# Substitutions in an antibody Fv against a TfoX domain protein

The target is a TfoX N-terminal domain-containing protein from the Parcubacteria group.

Target sequence: MGVSRASFIKYLESKTAKWPRRHIRHLFGSAGFFYGPKLFAFVMEDSFGIKVPQANRRKLLKERGSLPAGRQVRQFFNAGRPFGRWLEVPLPKTNREAAALVPYFRSAYLLARRGAK

Starting Fv sequence: VH: EVQLQESGPSLVKPSQTLSLTCSVTGDSITDFKRSWIRKFPGNKLEYMGYITDGGKTGYHPSLKSRISITRDTSKNQYYLQLNSVTTEDTATYYCARGRLYYWGQGTSVTVSS VL: DIVLTQSPATLSVTPGDSVSLSCRASQSVVDHLHWYQQKSHESPRLLIKYAKELMSGIPSRFSGSGSGTDFTLSINSVETEDFGMYFCQQGLYFPPTFGGGTKLEIK

Co-folded model of the target and the binder:
């Protein structure tokens, strides 16, 4: 049983539904996850972008190359420029992979909450 | 399933405007960036430009003065216009989506008198 | 524009041979280098994205390596359906650019 982009978005909507001030908006064909006005993650065609604390960033990057078929977590770039703590992560292929990502979404949400005053 | 299909004239005279249509089925053109790419005789590929899901455009610098990419969201189509064509614009033209994962079948255009 | 130089231009092989195709970028594209196959009368098909990530449905005999400026597409034990054109493409800088291609042909 595979996980599609649509099913992953629906899963995240459900898992984050009760998080205070969490909003989901469609941005440029992506599902954007916000705390108030602050974007903390967005789901794209075959990957998602996420802004996490430095420790989570190091952990995700350290696990690159362990995914099947050369799938890797990578630094997020926009028009040739790296975006600080933003990472680009391959979409999960299984329910187990999707579930393992929820703690990172929680960390990104909490980071966004700290920055939003 | 997502499908992209190019259509338009196969022959255009020099100095005229080349107009092509990309018809999209299986998703909405307001999802993902939409692109035009062409392949010249001799297998050289050139990225021509894009229109974003929000309607903003970006063009290859060498084409900027004569290219226009537009869309009609009600028809789920987007368009290429290339003004003042020469024989050097003879190519196969492709539409593509997003990070170029999905391509149309291509349409061959010859610019000749 | 980022120039991608592919070599060799043509590679003549017998099915069963193992081959490597080279792509060199005029400046670093990090890992934003992608490989396409294009057979006669077909549109390009993405084989490998981000230098090393094999696309779904692509046989495991295909692999990619490299980072920065030097990249390699490897085919272990070429099969008859593999003959055709191979292009690299960088997606880090606008405009995206393509290499000149390598023609893989039967000896």

All structures and binding effects here are model predictions, and experiments might show something different.

## 1. H:R97K and L:V30I

Q: H: and L: mark the antibody's heavy and light chains, each numbered sequentially; target residues have no prefix. H:R97 in CDR-H3 forms a salt bridge with E45, and L:V30 in CDR-L1 packs against F77. Up, down, or flat: predicted binding after H:R97K and L:V30I?

A: Down, sharply. No reliable pose emerges, so the starting design remains the parent, the best design so far. Lysine's shorter reach or isoleucine's extra bulk may be responsible.

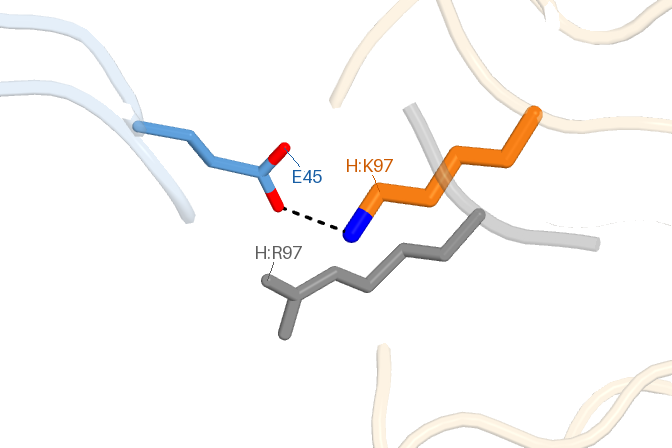
H:R97K beside E45, with the old side chain gray, the new one orange and the target blue. The close-ups each come from a single predicted structure, whose polar contacts are dashed; the text goes by what most predictions agree on, which may be fewer bonds.

## 2. H:D53E and L:Y50P

Q: H:D53 in CDR-H2 hydrogen-bonds to the backbone of F28 and G29, while L:Y50 in CDR-L2 lies against R74. With H:D53E and L:Y50P, is the variant predicted to bind worse than the parent?

A: Yes, much worse, with no dependable pose. Glutamate may overshoot the backbone that aspartate reaches, and proline removes an aromatic face while constraining its loop.

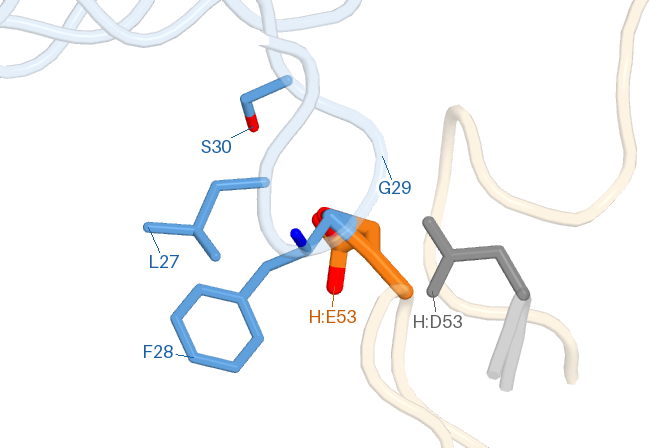
H:D53E near target residues L27 through S30.

## 3. H:Y101F and L:K49Q

Q: D46 accepts a hydrogen bond from H:Y101 in CDR-H3 and forms a salt bridge with the framework residue L:K49. Answer with up, down, or flat: how do H:Y101F and L:K49Q affect predicted binding?

A: Down, by a lot, and the complex becomes uncertain. Losing a hydroxyl and a positive charge together probably leaves D46 short of polar partners.

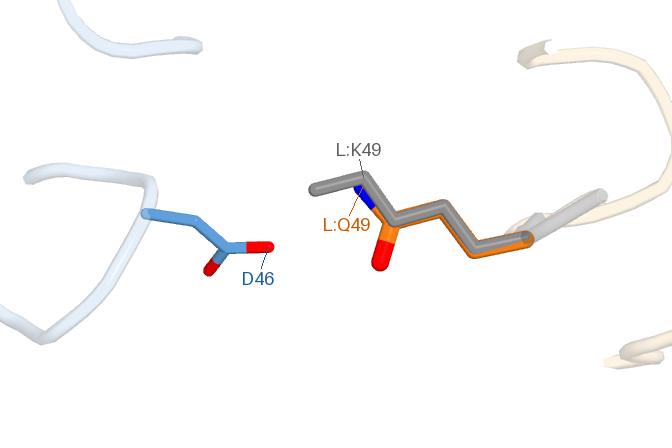
L:K49Q and D46, laid onto the parent's pose.

## 4. L:E53L and L:L92F

Q: L:E53 in CDR-L2 rests on G70 and R71. L:L92 in CDR-L3 contacts F77 and G80, with a backbone hydrogen bond to G80. Do L:E53L and L:L92F help or hurt predicted binding?

A: They hurt badly, leaving no clear docking. Leucine removes a charge near an arginine, and phenylalanine may fit poorly where the backbones meet.

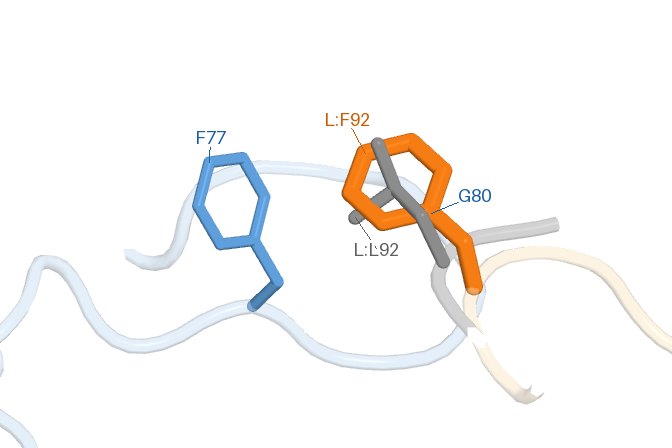
L:L92F beside F77 and G80.

## 5. L:K52L and L:L92N

Q: L:K52 in CDR-L2 only grazes A69 and G70, whereas L:L92 sits against F77 and G80. Up, down, or flat: predicted binding after L:K52L and L:L92N?

A: Down, steeply, with no trustworthy pose. Polar asparagine is plausibly a poorer neighbor for the F77 ring than leucine, though L:K52L may contribute.

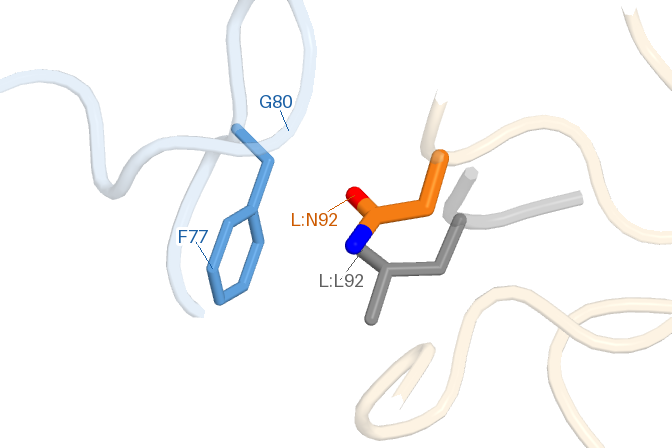
L:L92N beside F77 and G80.

## 6. H:F32M, H:R97K and H:Y102W

Q: H:F32 in CDR-H1 packs against R5 and E45. H:R97 pairs with E45, which H:Y102 in CDR-H3 just brushes. Do H:F32M, H:R97K and H:Y102W give a weaker predicted binder than the parent?

A: Yes, far weaker, and its placement is unresolved. All these substitutions alter the surroundings of E45, which may be sensitive to their combined shape.

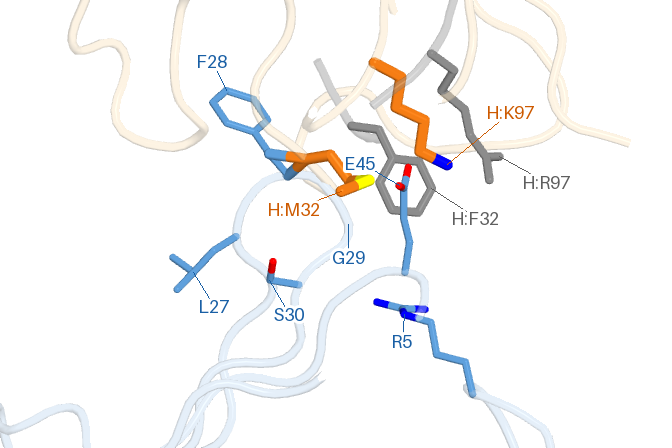
H:F32M and H:R97K with R5, E45 and target residues L27 through S30.

## 7. L:L54Y and L:L92T

Q: The backbone of L:L54 in CDR-L2 hydrogen-bonds to that of A69, much as L:L92 does with G80. Up, down, or flat: what do L:L54Y and L:L92T do to modelled binding?

A: Down, heavily, without a settled pose. Side chains can disturb backbone contacts by changing a loop's shape. Threonine may also cover F77 less well than leucine.

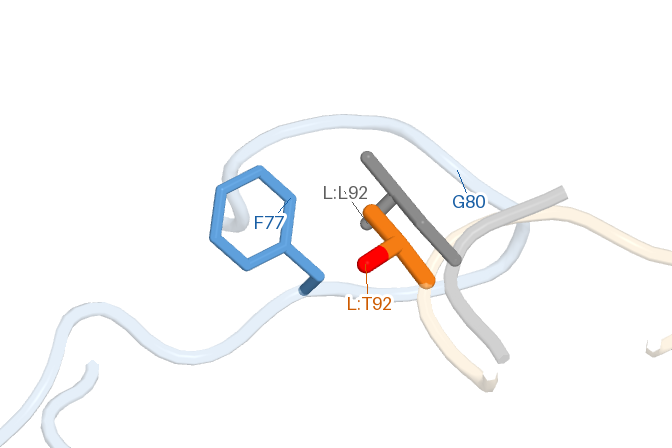
L:L92T beside F77 and G80.

## 8. H:D31N, H:Y101N and L:Y50W

Q: H:D31 in CDR-H1 skims G29, H:Y101 packs and hydrogen-bonds with D46, and L:Y50 contacts R74. Do H:D31N, H:Y101N and L:Y50W help or hurt computed binding?

A: They hurt greatly, and no firm pose appears. Asparagine can donate a hydrogen bond but lacks tyrosine's reach, so it may miss D46. The lost charge or the bulkier tryptophan could also matter.

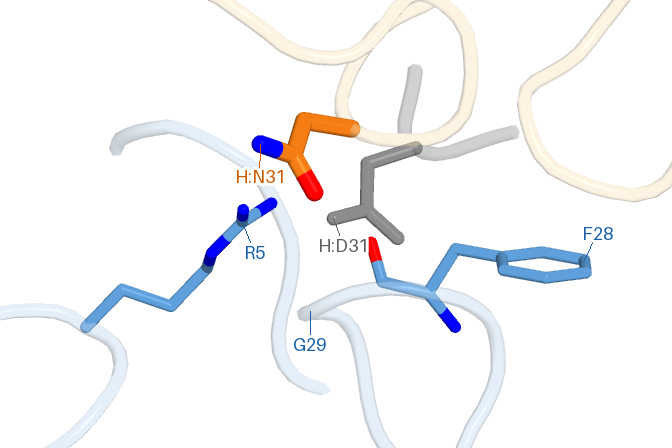
H:D31N near R5, F28 and G29.

## 9. H:G54L and L:H32W

Q: H:G54 in CDR-H2 has no lasting target contact, and L:H32 in CDR-L1 packs against F77. Up, down, or flat: predicted binding after H:G54L and L:H32W?

A: Down, a long way, with the docking left in doubt. Tryptophan may crowd F77, or the heavy-chain loop may need a turn that glycine makes easily.

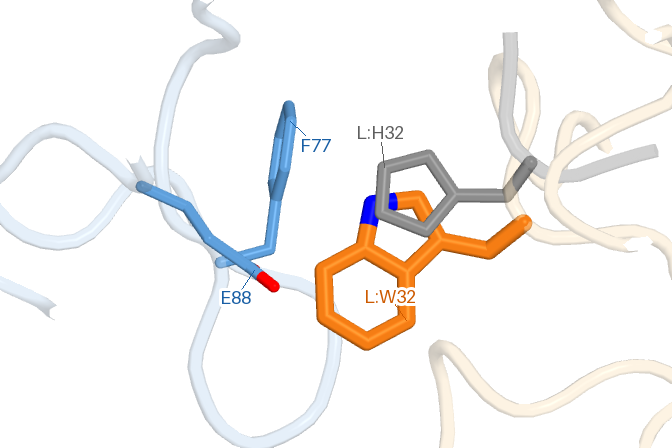
L:H32W with F77 and E88.

## 10. H:Y101W, L:Y50R, L:E53M and L:Y93I

Q: H:Y101 engages D46, L:Y50 meets R74, L:E53 lies on G70 and R71, and L:Y93 in CDR-L3 covers G80. Is binding expected to be worse than the parent's after H:Y101W, L:Y50R, L:E53M and L:Y93I?

A: Yes, far worse, with no credible pose. Adding arginine and removing glutamate makes CDR-L2 more positive opposite R71 and R74, which may repel it. The other substitutions cannot be judged separately.

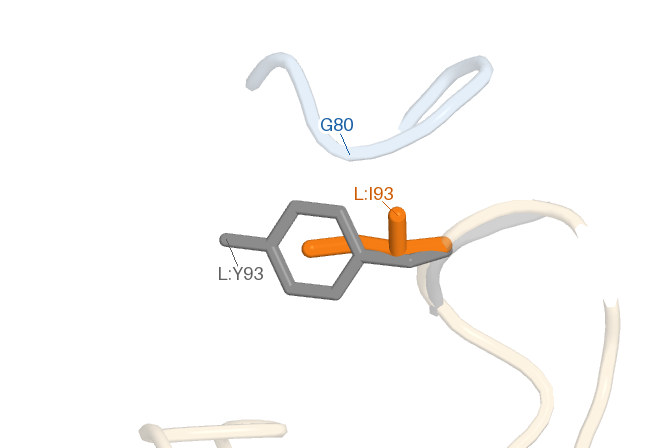
L:Y93I and G80, laid onto the parent's pose.

## 11. H:D53E, H:Y101W, H:Y102W and L:D31G

Q: H:D53 holds the backbone of F28 and G29, H:Y101 bonds to D46, and H:Y102 grazes E45. L:D31 in CDR-L1 forms a salt bridge with R74. Up, down, or flat: how do H:D53E, H:Y101W, H:Y102W and L:D31G shift predicted binding?

A: Down, drastically, and the Fv cannot be placed reliably. Glycine cannot pair with R74, and adjacent tryptophans may overfill the space by E45 and D46.

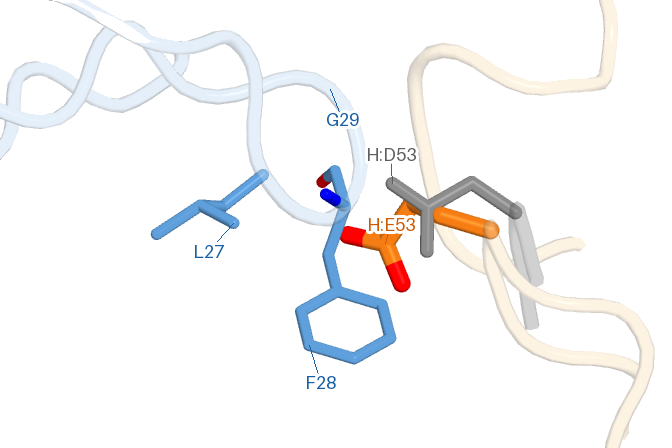
H:D53E near target residues L27 through G29, laid onto the parent's pose.

## 12. H:D31S, H:Y102T, L:Y50S and L:L54E

Q: H:D31 and H:Y102 lightly touch G29 and E45, respectively. L:Y50 packs against R74, and L:L54 bonds to the A69 backbone. Do H:D31S, H:Y102T, L:Y50S and L:L54E help or hurt predicted binding?

A: They hurt severely, giving no convincing complex. Serine removes the ring beside R74, one possible cause among several.

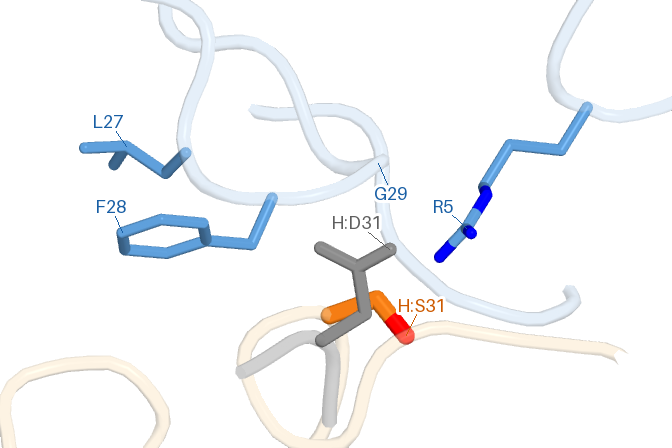
H:D31S near R5 and target residues L27 through G29.

## 13. H:F32L and H:R99K

Q: H:F32 lies against R5 and E45, and H:R99 in CDR-H3 forms a salt bridge with E88. Up, down, or flat: predicted binding after H:F32L and H:R99K?

A: Up, and this variant becomes the parent. H:K99 keeps the E88 salt bridge, adds one with D46, and hydrogen-bonds to S47 and, through a backbone contact, to E45. H:L32 packs against E45 but not R5, and H:R97 loses its salt bridge with E45. Lysine's compact charged tip may fit this acidic cluster better than arginine's broad one, although neither substitution is tested alone.

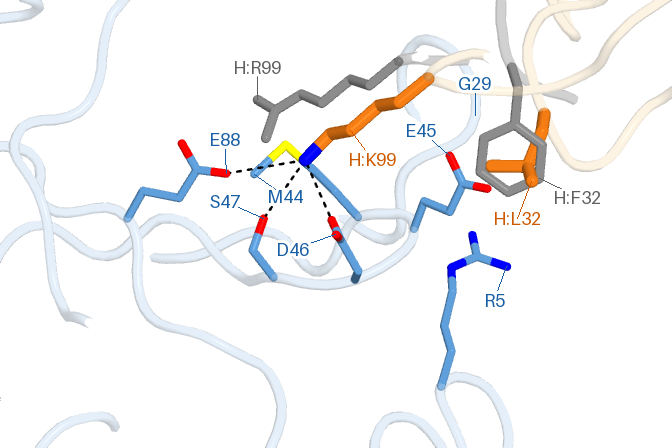
H:R99K and H:F32L with R5, E45, D46, S47 and E88.

## 14. H:K33R, H:R34W, H:T52V and H:K56R

Q: H:K33 and H:R34 in CDR-H1, and H:T52 and H:K56 in CDR-H2, make no persistent target contact. After H:K33R, H:R34W, H:T52V and H:K56R, is the variant predicted to bind worse than the parent?

A: No, it is predicted to bind better, and all these substitutions carry forward. H:V52 and H:R56 both pack against F28, whose ring plausibly suits valine's nonpolar surface and arginine's flat, charged end. H:R33 and H:W34 still lack steady contacts, so their role is unexplained. Nearby, H:L32 gains a backbone hydrogen bond with G29, H:D53 reaches H26, and H:R97 pairs with E45 again.

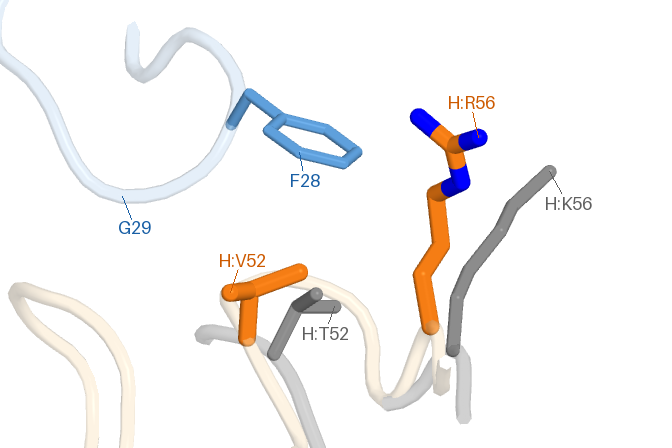
H:T52V and H:K56R beside F28 and G29.

## 15. H:D31Q and H:Y101K

Q: In the current parent, H:D31 forms a salt bridge with R5, and H:Y101 still packs and hydrogen-bonds with D46. Up, down, or flat: how do H:D31Q and H:Y101K affect modelled binding?

A: Down, sharply, with no dependable pose, so the parent stays. Glutamine gives up the charge facing R5. Lysine could pair with D46, but it lacks tyrosine's ring and brings more positive charge to a site already served by H:K99 and L:K49.

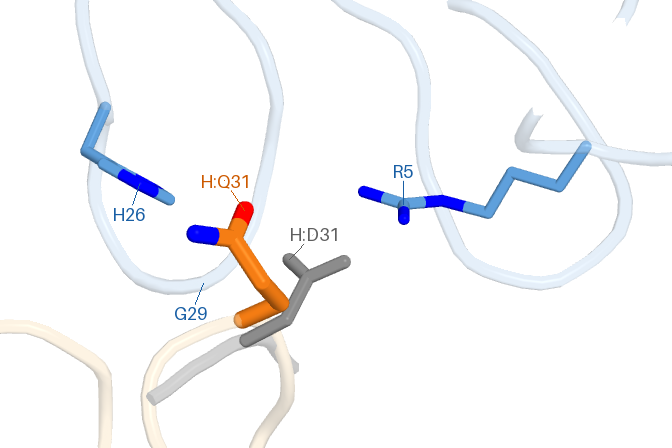
H:D31Q near R5, H26 and G29, laid onto the parent's pose.

## 16. H:G55D, L:Y93G and L:F94Y

Q: L:Y93 packs against G80, while H:G55 in CDR-H2 and L:F94 in CDR-L3 have no regular target partner. Do H:G55D, L:Y93G and L:F94Y help or hurt predicted binding?

A: They help, and the variant becomes the parent. L:G93 only brushes G80, and H:D55 and L:Y94 make no steady contact. The contacts do not explain the gain, though the ring at L:93 appears dispensable in this combination.

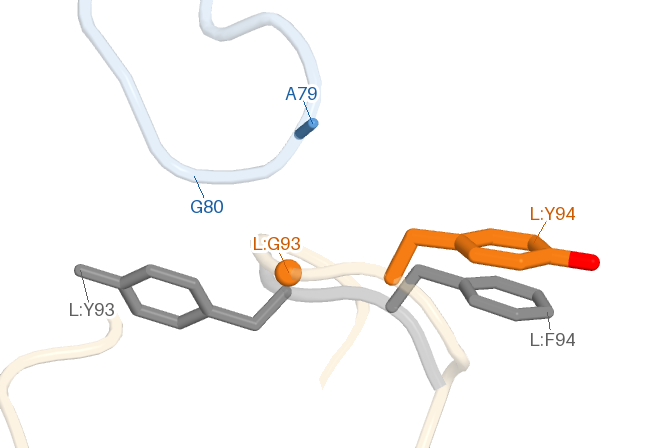
L:Y93G and L:F94Y near A79 and G80.

## What the predictions favor

Variant 16 is the best design overall and carries the substitutions of variants 13, 14 and 16. It is predicted to bind far better than the start, with moderate confidence in its interface.

Final Fv sequence: VH: EVQLQESGPSLVKPSQTLSLTCSVTGDSITDLRWSWIRKFPGNKLEYMGYIVDGDRTGYHPSLKSRISITRDTSKNQYYLQLNSVTTEDTATYYCARGKLYYWGQGTSVTVSS VL: DIVLTQSPATLSVTPGDSVSLSCRASQSVVDHLHWYQQKSHESPRLLIKYAKELMSGIPSRFSGSGSGTDFTLSINSVETEDFGMYFCQQGLGYPPTFGGGTKLEIK

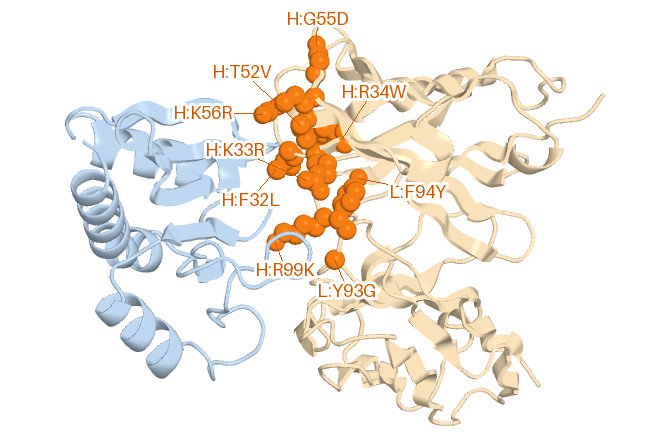
The final complex, with the target pale blue, the binder pale orange and side chains that differ from the start as orange spheres.

The predictions favor positive and hydrogen-bonding side chains at the target's acidic patch: H:R97 at E45, H:K99 between D46 and E88, and L:K49 and H:Y101 at D46. Aspartates at H:31 and L:31 meet R5 and R74, with the L:Y50 ring also against R74.

The target's aromatic rings favor close packing, with H:V52 and H:R56 on F28, and L:V30, L:H32 and L:L92 on F77. Its exposed loop backbone takes hydrogen bonds from H:D53 at F28 and G29, H:L32 at G29, L:E53 at G70, and L:L92 at G80.

The predictions argue against replacing H:Y101, L:Y50, L:L92, H:D31 or H:D53, adding bulk around F77, or removing partners of D46 and R74. Every variant that does so has much weaker predicted binding, but each carries other substitutions too, so these cautions apply most firmly to the combinations tried.